# Recognition of a DUF4873 domain by an antibody Fv

An exposed isoleucine lies on a strand of the target, a DUF4873 domain-containing protein from Micromonosporaceae, where both chains of the antibody meet it. Small residues and accessible backbone lie nearby, with charged side chains farther out.

Target sequence: MTAYSGPATLVLPDGTEHQVILAARIEPGGAIRRWSGLCDADGQTLWDALNAATPAVLRLQDGREGRALFQADGSFSGSGPAPFE

Starting Fv: VH: DVQLQESGPSLVKPSQTLSLTCSVTGDSIDRRIWSWIRKFPGNRLEYMGYVAIWDETGYNPSLKSRISITRDTSKNQYYLDLNSVTTEDTATYYCANLSRSYWGQGTLVTVSA VL: DIVLTQSPATLSVTPGNSVSLSCRASQSVSSFLHWYQQKSHESPRLLIKYASTLESGIPSRFSGSGSGTDFTLSINSVETEDFGMYFCQQSGSWPYTFGGGTKLEIK

Predicted structure:
């Protein structure tokens, strides 16, 4: 798989969980496989994710997880392997 | 401020395609995941589906053979096409983003011969 | 699909009194249950997210409780602008679903 779109759970480092919709893709053409996307969550959740000391977790519907670093607008970059490859 | 506005025909004949446009101002359509939701007579609400970046979509399984949600980033619009409509598709249609609680005003579409 | 059953279907109340509205899910949605208000000729307005979190700008007389399958929206000292429809919506399972609504009307 090179992309994912659908519901997911955003898990913040404090353990709180938020239901989101995300779209994510493996970035083409790189020597190092990177993934990134957009996570649609409320502003406070994104602010908390941005200010956390560690990457947040995106848990897919099938239970696979990936770590991600967030911007306030909901864009994110993967920190480690994509959970859908 | 972000505003969403639905537009399209208010009357559609059975077996035709219902086509609606959502015009978004105050935000870039590339920055959110955008949904269509409808309210039937009798106040039942149904989440129809969404479109996201790279034209990724997710549809309610009850509709997936008939529904298409697309977008045009140059116009900052996204669209609903619902094929093969029947009178049971009569509803008020809303464009929305649930996580930010953005909603359009809603547009009533009646399916009638 | 998760069915959300709201009760009562209609609730008549005198302004100043308090009410509770029920939403029951056919299977657990954890805390992923949200409450909306919709007045005539308006779009839905989010009141409570994640069962108990008050949305910014919503008066504190609104509150939510519950988890799993049983959820309650409470309105303390109902005001005249509170009359309208109230819907619960779950995001714990795909597809997202809404309850059938409770109409809050003046007694």
């Amino acid at each position: 798989m090179t992309a994912y779109s659908g519901p997911a759970t955003l898990v913040l480092p404090d353990g709180t969980e938020h239901q989101v919709i995300l779209a994510a893709r493996i970035e083409p053409g790189g020597a190092i496989r990177r993934w990134s996307g957009l996570c649609d969550a409320d502003g406070q959740t994104l602010w908390d994710a941005l200010n956390a000391a560690t990457p947040a977790v995106l848990r897919l519907q099938d239970g696979r997880e990936g770590r991600a670093l967030f911007q306030a607008d909901g864009s994110f970059s993967g920190s480690g392997p994509a959970p859908f490859e | 401020d972000v505003q969403l506005q639905e537009s399209g025909p208010s009357l559609v004949k059975p077996s035709q395609t219902l086509s609606l446009t959502c015009s978004v101002t105050g935000d870039s359509i590339d920055r959110r995941i955008w949904s269509w939701i409808r309210k039937f007579p009798g106040n039942r609400l149904e989440y129809m589906g969404y479109v996201a970046i790279w034209d990724e979509t997710g549809y309610n399984p009850s509709l997936k053979s008939r529904i298409s949600i697309t977008r045009d980033t140059s116009k900052n619009q996204y669209y609903l096409d619902l094929n093969s409509v029947t009178t049971e598709d009569t509803a008020t249609y809303y464009c929305a983003n649930l996580s930010r609680s953005y909603w359009g005003q809603g547009t009533l579409v009646t399916v009638s011969a | 699909d998760i069915v959300l059953t709201q009760s009562p279907a209609t609730l008549s109340v005198t302004p100043g009194n308090s009410v509770s509205l029920s939403c029951r899910a056919s299977q657990s949605v954890s805390s992923f249950l949200h409450w909306y208000q919709q007045k005539s000729h308006e779009s839905p307005r989010l009141l409570i997210k994640y069962a108990s979190t008050l949305e910014s700008g919503i008066p504190s007389r609104f509150s939510g409780s519950g988890s799993g399958t049983d959820f309650t929206l409470s309105i303390n000292s109902v005001e005249t602008e509170d009359f309208g429809m109230y819907f619960c919506q779950q995001s714990g399972s795909w597809p997202y679903t809404f309850g059938g609504g409770t109409k809050l009307e003046i007694k």

All structures are computed, and each effect comes from comparing predicted interfaces, with nothing measured. Numbering is sequential along each chain, and antibody residues are labelled heavy or light.

At the start, heavy Ile33, heavy Tyr50 and light Tyr96 surround that isoleucine, target Ile21, while CDR-H3 hydrogen-bonds to target Asp40. Each design is made from the reference, the best design so far, initially this Fv.

## Design 1: heavy E56L + light G92K

Heavy Glu56, in CDR-H2, rests on target Ser5 and forms a salt bridge with target Arg25. Light Gly92, in CDR-L3, grazes target Gln19. Predicted binding is stronger, and this design becomes the reference.

The leucine covers target Ala3, Ser5 and Ala23, and the lysine gains a backbone hydrogen bond with target Gln61. Nonpolar packing on these small residues may repay the lost salt bridge, although either change could supply the gain.

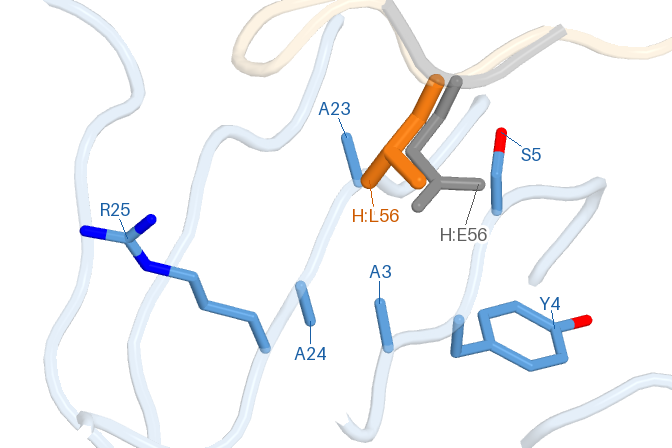
Heavy E56L near target Ala3, Ser5, Ala23 and Arg25, with the old side chain gray, the new one orange and target residues blue. Dashes in these pictures mark polar contacts in a single prediction; only those that persist from model to model count as bonds in the text.

## Design 2: heavy D30N + R31K + T57A + light S31K

Heavy Asp30 and Arg31, in CDR-H1, skim target Leu38, the arginine also brushing target Asp73. Heavy Thr57 grazes target Ser5, and light Ser31 has no lasting contact. The changes are expected to enhance affinity, and all four are carried forward.

Heavy Lys31 forms a salt bridge with target Asp73, while the other three add no contacts. A more positive antibody may suit this acidic site.

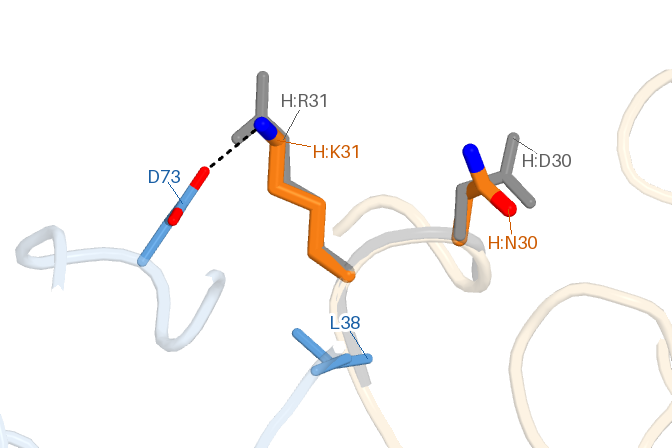
Heavy R31K and D30N beside target Leu38 and Asp73.

## Design 3: heavy A57N + light Y96N

Heavy Ala57 scarcely meets target Ser5, whereas light Tyr96, in CDR-L3, lies against target Pro7 and Ile21. The design is predicted to bind far more weakly.

Heavy Asn57 gains a backbone hydrogen bond with target Ser5, but light Asn96 loses touch, and heavy Ile33 and Tyr50 each lose a hydrogen bond. A small amide probably cannot replace a ring on this nonpolar patch.

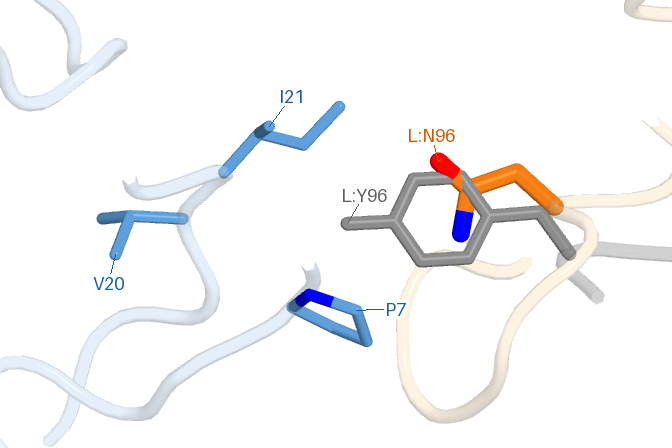
Light Y96N with target Pro7, Val20 and Ile21.

## Design 4: heavy K31R + W54F + light W94F + Y96L

Heavy Lys31 pairs with target Asp73, and heavy Trp54, in CDR-H2, spans target Ala24, Arg25 and Gly37. Light Trp94 and Tyr96 share target Pro7. Predicted binding is much weaker.

No reliable binding arrangement emerges. Shrinking three aromatic residues at once may remove too much packing surface.

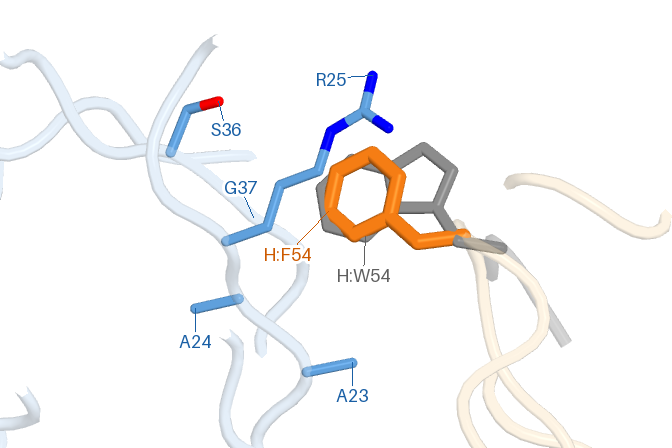
Heavy W54F near target Ala24, Arg25 and Gly37.

## Design 5: heavy K31R + light F32Y + W94F + Y96L

Light Phe32, in CDR-L1, rests on target Glu17 and Gln19. Heavy Lys31 meets target Asp73, and light Trp94 and Tyr96 cover target Pro7. These changes are expected to reduce affinity sharply.

Heavy Arg31 and light Phe94 preserve their contacts, but light Leu96 disengages and light Tyr32 keeps only target Gln19. Hydrogen bonds with target Gln19 and Gln61 also disappear, suggesting a poorly seated light chain.

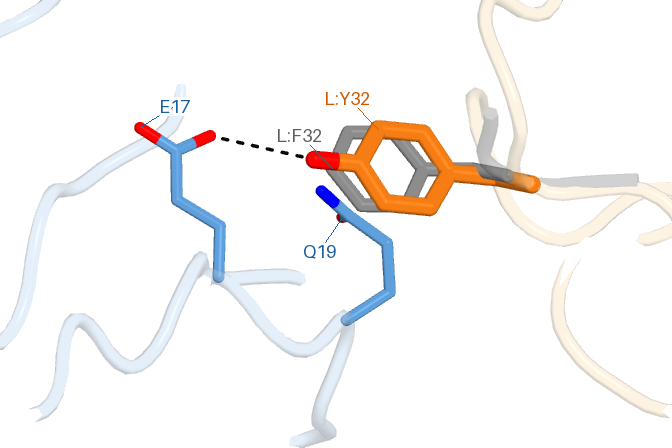
Light F32Y beside target Glu17 and Gln19.

## Design 6: light Y50H + S93K + W94L + Y96F

Light Tyr50, in CDR-L2, leans on target His18 and hydrogen-bonds to the backbone of target Gln19. Light Ser93 brushes target Gln61, while light Trp94 and Tyr96 cover target Pro7. The design is predicted to bind more weakly.

The histidine retains the hydrogen bond, and the leucine and phenylalanine retain their packing partners. However, heavy Tyr50 leaves target Ile21 and other contacts shift, so the cost may be indirect.

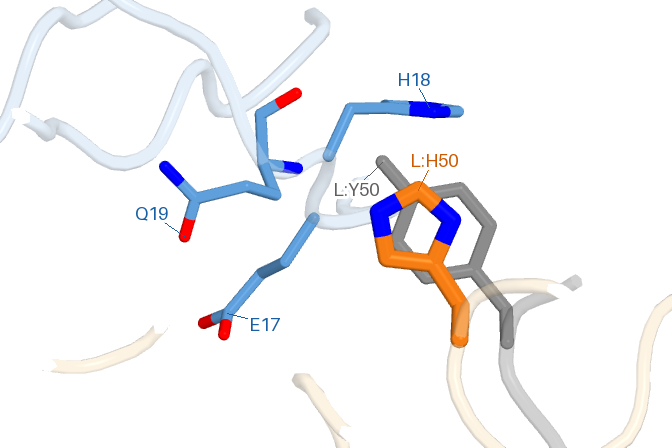
Light Y50H with target Glu17, His18 and Gln19.

## Design 7: heavy K31R + light Y96L

Heavy Lys31 pairs with target Asp73, and light Tyr96 covers target Pro7 and Ile21. Predicted binding is far weaker, and the complex cannot be placed with confidence.

Arginine preserves the charge, so suspicion falls on the missing ring. Every design with light Leu96 has fared badly, suggesting that hydrophobicity alone is insufficient there.

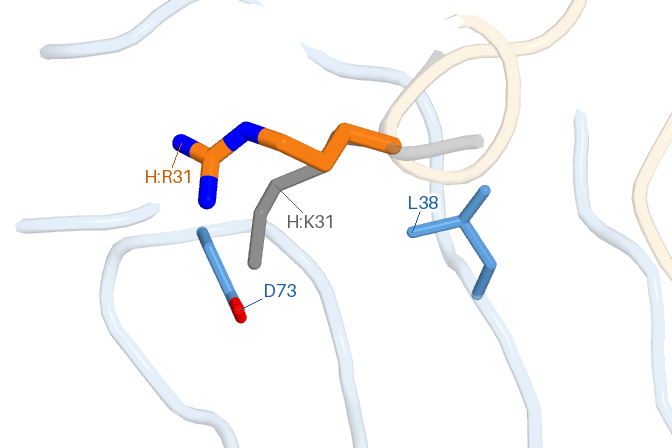
Heavy K31R near target Leu38 and Asp73.

## Design 8: heavy N30R + Y50R + N97Q + R100L

Heavy Asn30 skims target Leu38. Heavy Tyr50, in CDR-H2, touches target Ile21 and hydrogen-bonds to target Ser5 and Gly6. In CDR-H3, heavy Asn97 bonds to target Asp40 and heavy Arg100 to the backbone of target Ala41. A large reduction in affinity is expected.

The new contacts are uncertain, but disturbing two hydrogen-bonding clusters together is a plausible cause.

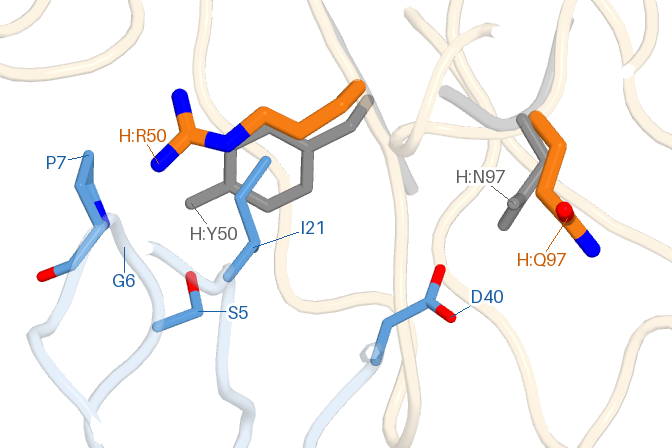
Heavy Y50R and N97Q, overlaid on the reference pose, with target Ser5, Gly6, Ile21 and Asp40.

## Design 9: heavy I53L + light Y50F

Heavy Ile53, in CDR-H2, sits against target Leu38, and light Tyr50 engages target His18 and the Gln19 backbone. The pair of changes makes predicted binding much weaker.

No dependable pose results. Phenylalanine lacks the hydroxyl that presumably makes the backbone bond, and leucine branches differently from isoleucine; either could matter.

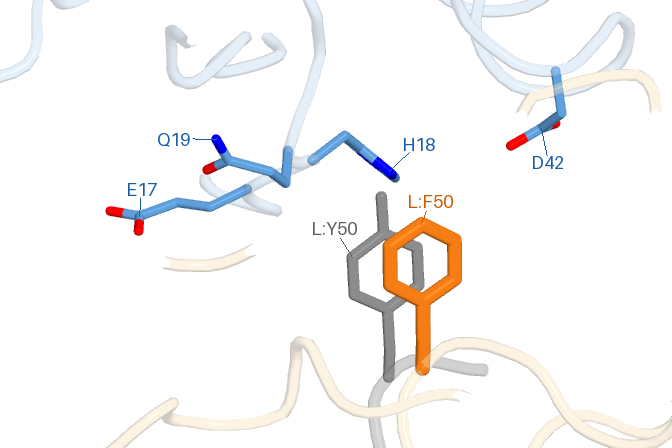
Light Y50F among target His18, Gln19 and Asp42.

## Design 10: heavy I53L

Only heavy Ile53, the partner of target Leu38, changes here. The design is predicted to bind more weakly.

Leucine touches the same residue, so the contacts do not explain the loss, though isoleucine's shape may fit better. The larger drop in design 9 suggests that light Y50F adds a cost of its own.

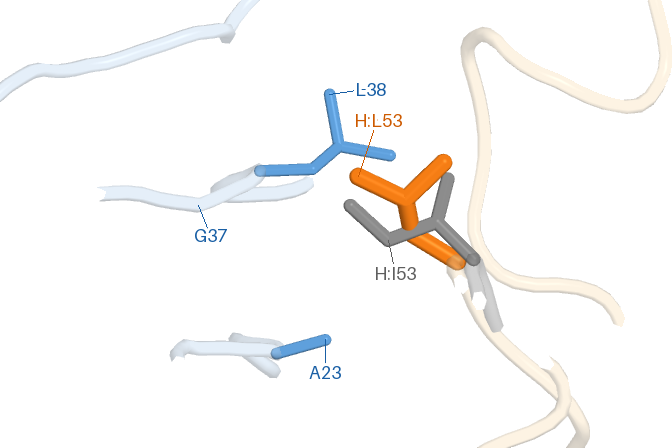
Heavy I53L with target Ala23, Gly37 and Leu38.

## Design 11: heavy I33K + I53F

Heavy Ile33, in CDR-H1, contacts target Ile21, Leu22 and Asp40, making a backbone hydrogen bond with the last. Heavy Ile53 meets target Leu38. The changes are expected to reduce affinity greatly.

The pose is unresolved. A charge beside target Ile21 and a bulky ring against target Leu38 could each disrupt close packing.

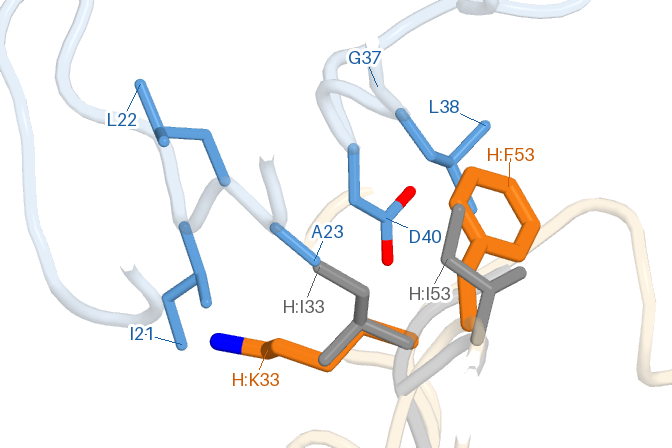
Heavy I33K and I53F, overlaid on the reference pose, near target Ile21, Leu38 and Asp40.

## Design 12: heavy Y50M + R100Y

Heavy Tyr50 engages target Ser5, Gly6 and Ile21, while heavy Arg100 bonds to the backbone of target Ala41. Predicted binding weakens considerably.

Methionine preserves the packing but none of the hydrogen bonds. The new tyrosine reaches target Asp42 and Gly43, and the salt bridge to target Asp73 disappears. Losing the hydroxyl of heavy Tyr50 probably contributes, though that change is not isolated.

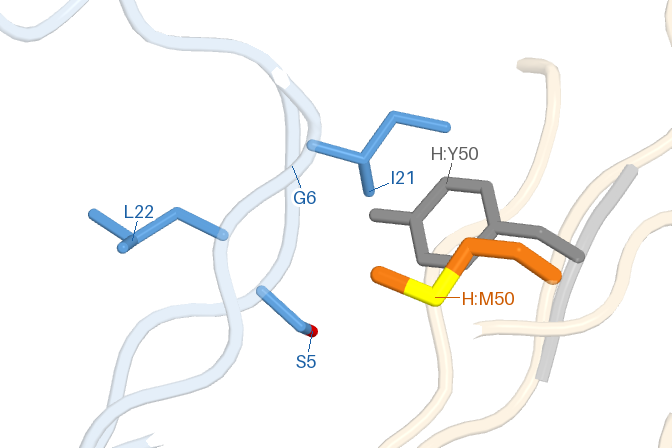
Heavy Y50M beside target Ser5, Gly6 and Ile21.

## Design 13: light S91D

Light Ser91, in CDR-L3, touches target Gln19 and makes a backbone hydrogen bond with it. The design is predicted to bind more tightly and becomes the reference.

Aspartate makes the same contacts, which leaves the gain unexplained. Its carboxylate might steady the loop or improve local electrostatics.

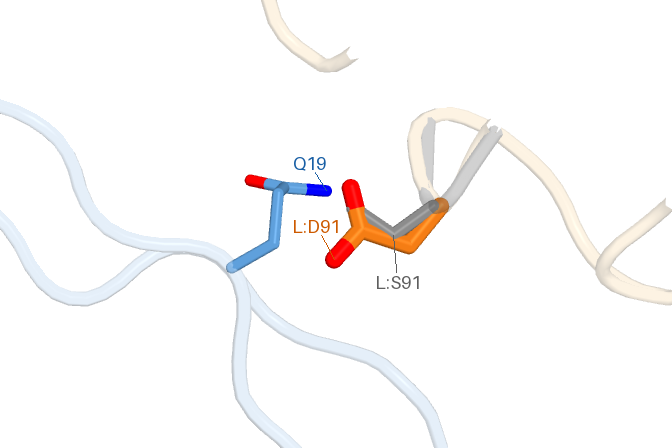
Light S91D next to target Gln19.

## Design 14: heavy R32L + A52D + W54R + light Y96H

Heavy Arg32 brushes target Leu38, Asp40 and Asp73, and heavy Ala52 grazes target Ala23. Heavy Trp54 covers target Ala24, Arg25 and Gly37, and light Tyr96 covers target Pro7 and Ile21. Much weaker binding is predicted.

Without a trustworthy pose, one can only suspect that new charges and a smaller, polar ring suit these packing surfaces poorly.

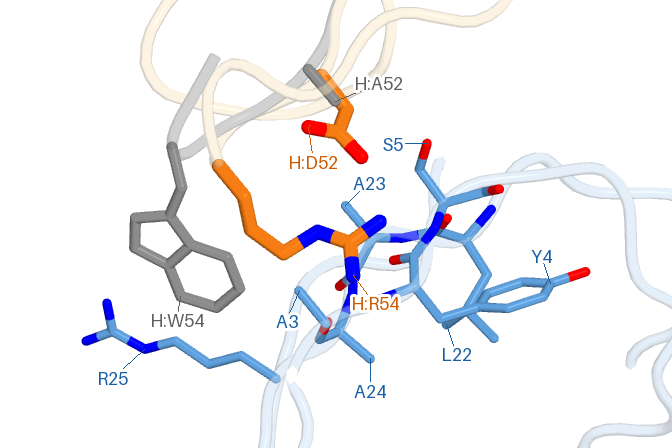
Heavy W54R and A52D, overlaid on the reference pose, near target Ala23, Ala24 and Arg25.

## Design 15: heavy N30D + L56E + light D91S + K92Q

Heavy Asn30 skims target Leu38, and heavy Leu56 covers target Ala3, Ser5 and Ala23. Light Asp91 and Lys92 bond with target Gln19 and Gln61, respectively. These changes, three of them reversions, are expected to reduce affinity markedly.

The glutamate keeps only target Ser5, and the glutamine bonds with target Gln19 in place of Gln61. Undoing light S91D and uncovering the alanines probably both contribute.

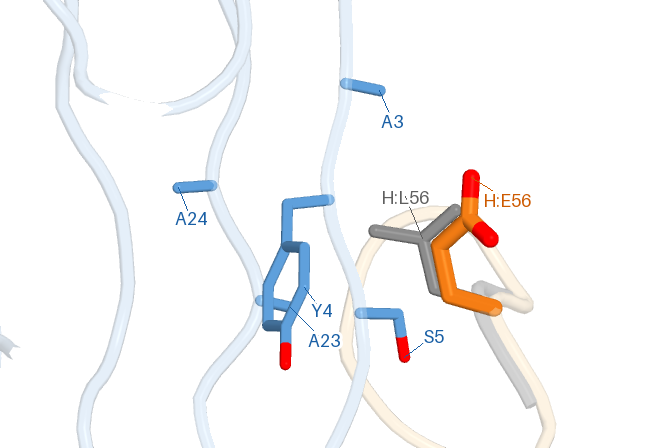
Heavy L56E with target Ala3, Ser5 and Ala23.

## Design 16: heavy W54R + light Y50D

Heavy Trp54 spans target Ala24, Arg25 and Gly37, while light Tyr50 holds target His18 and Gln19. Predicted binding is weaker.

The arginine gains a salt bridge with target Glu27 but approaches the like charge of target Arg25. The aspartate makes no lasting contact. Repulsion and lost aromatic packing may outweigh the new ion pair.

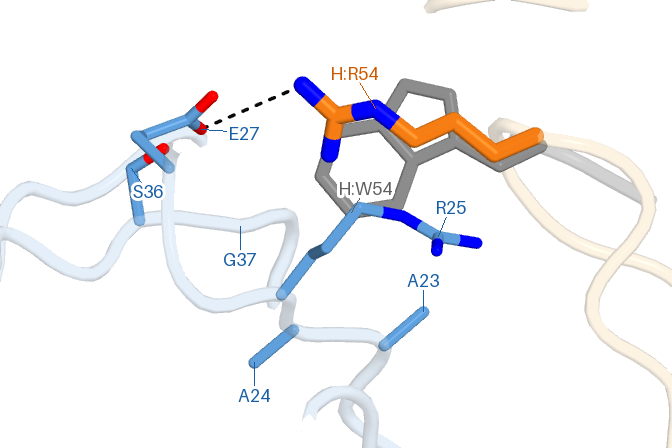
Heavy W54R beside target Arg25, Glu27 and Gly37.

## Design 17: heavy Y50A + W54E + N97K + light W94R

Heavy Tyr50 engages target Ser5, Gly6 and Ile21, and heavy Trp54 lies along target Arg25. Heavy Asn97 bonds to target Asp40, and light Trp94 touches target Pro7. The design is predicted to bind far more weakly.

No convincing complex forms in the prediction. The glutamate and lysine could in principle complement target charges, but that seems insufficient to replace three aromatic side chains.

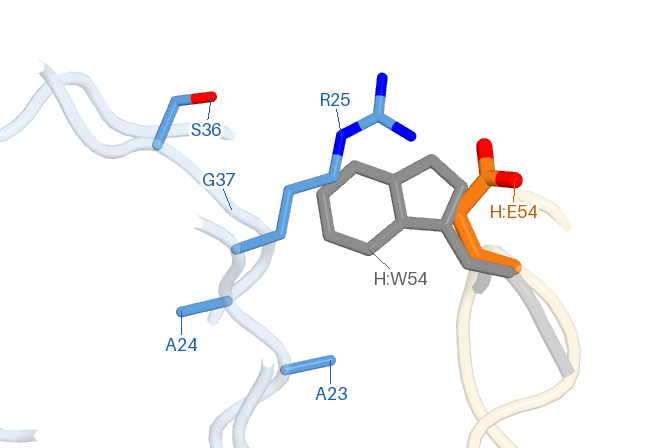
Heavy W54E, overlaid on the reference pose, near target Ala24, Arg25 and Gly37.

## Design 18: heavy K31R

In the current reference, heavy Lys31 only grazes target Leu38 and Asp73. Predicted binding is essentially unchanged, and the reference stands.

Arginine makes the same glancing contacts. This tolerance suggests that the accompanying changes cause the losses in designs 4, 5 and 7, with design 7 pointing to light Y96L.

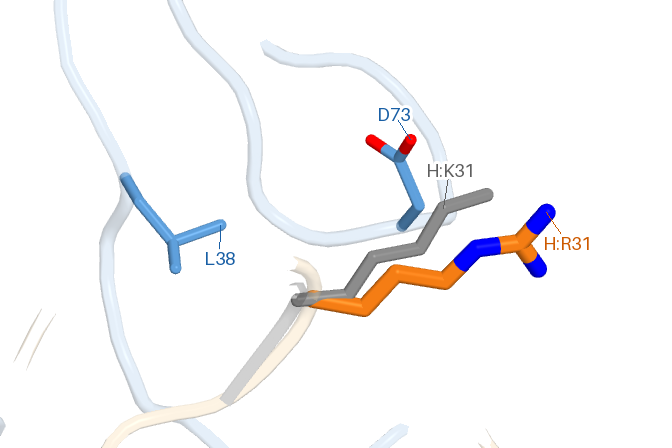
Heavy K31R alongside target Leu38 and Asp73.

## What the target asks of a binder

Design 13 is the best overall, with predicted binding far stronger than at the start and a confidently modelled interface. It carries heavy D30N + R31K + E56L + T57A and light S31K + S91D + G92K.

Final Fv: VH: DVQLQESGPSLVKPSQTLSLTCSVTGDSINKRIWSWIRKFPGNRLEYMGYVAIWDLAGYNPSLKSRISITRDTSKNQYYLDLNSVTTEDTATYYCANLSRSYWGQGTLVTVSA VL: DIVLTQSPATLSVTPGNSVSLSCRASQSVSKFLHWYQQKSHESPRLLIKYASTLESGIPSRFSGSGSGTDFTLSINSVETEDFGMYFCQQDKSWPYTFGGGTKLEIK

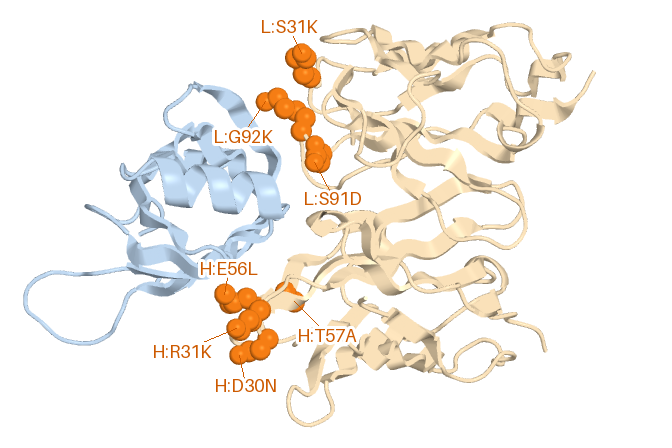
The whole final complex, with the target pale blue, the antibody pale orange and side chains that differ from the start as orange spheres.

The predictions favor a core of heavy Ile33, heavy Tyr50, light Trp94 and light Tyr96 around target Pro7 and Ile21, with the clearest case for an aromatic ring at light 96. Tyrosine at position 50 of each chain combines packing with hydrogen bonding to target backbone. Heavy Trp54 supplies a broad ring beside target Arg25, while polar heavy Asn97, Ser99 and Arg100 engage the target's Asp40 loop. Most of these preferences rest on modelled contacts and grouped changes.

Single changes support isoleucine over leucine at heavy 53 and aspartate over serine at light 91, while heavy 31 accepts lysine or arginine. Heavy Leu56 and light Lys92 are favored as a pair. The predictions argue against shrinking the aromatic residues, removing the hydroxyl of either Tyr50, or putting charges into the nonpolar core.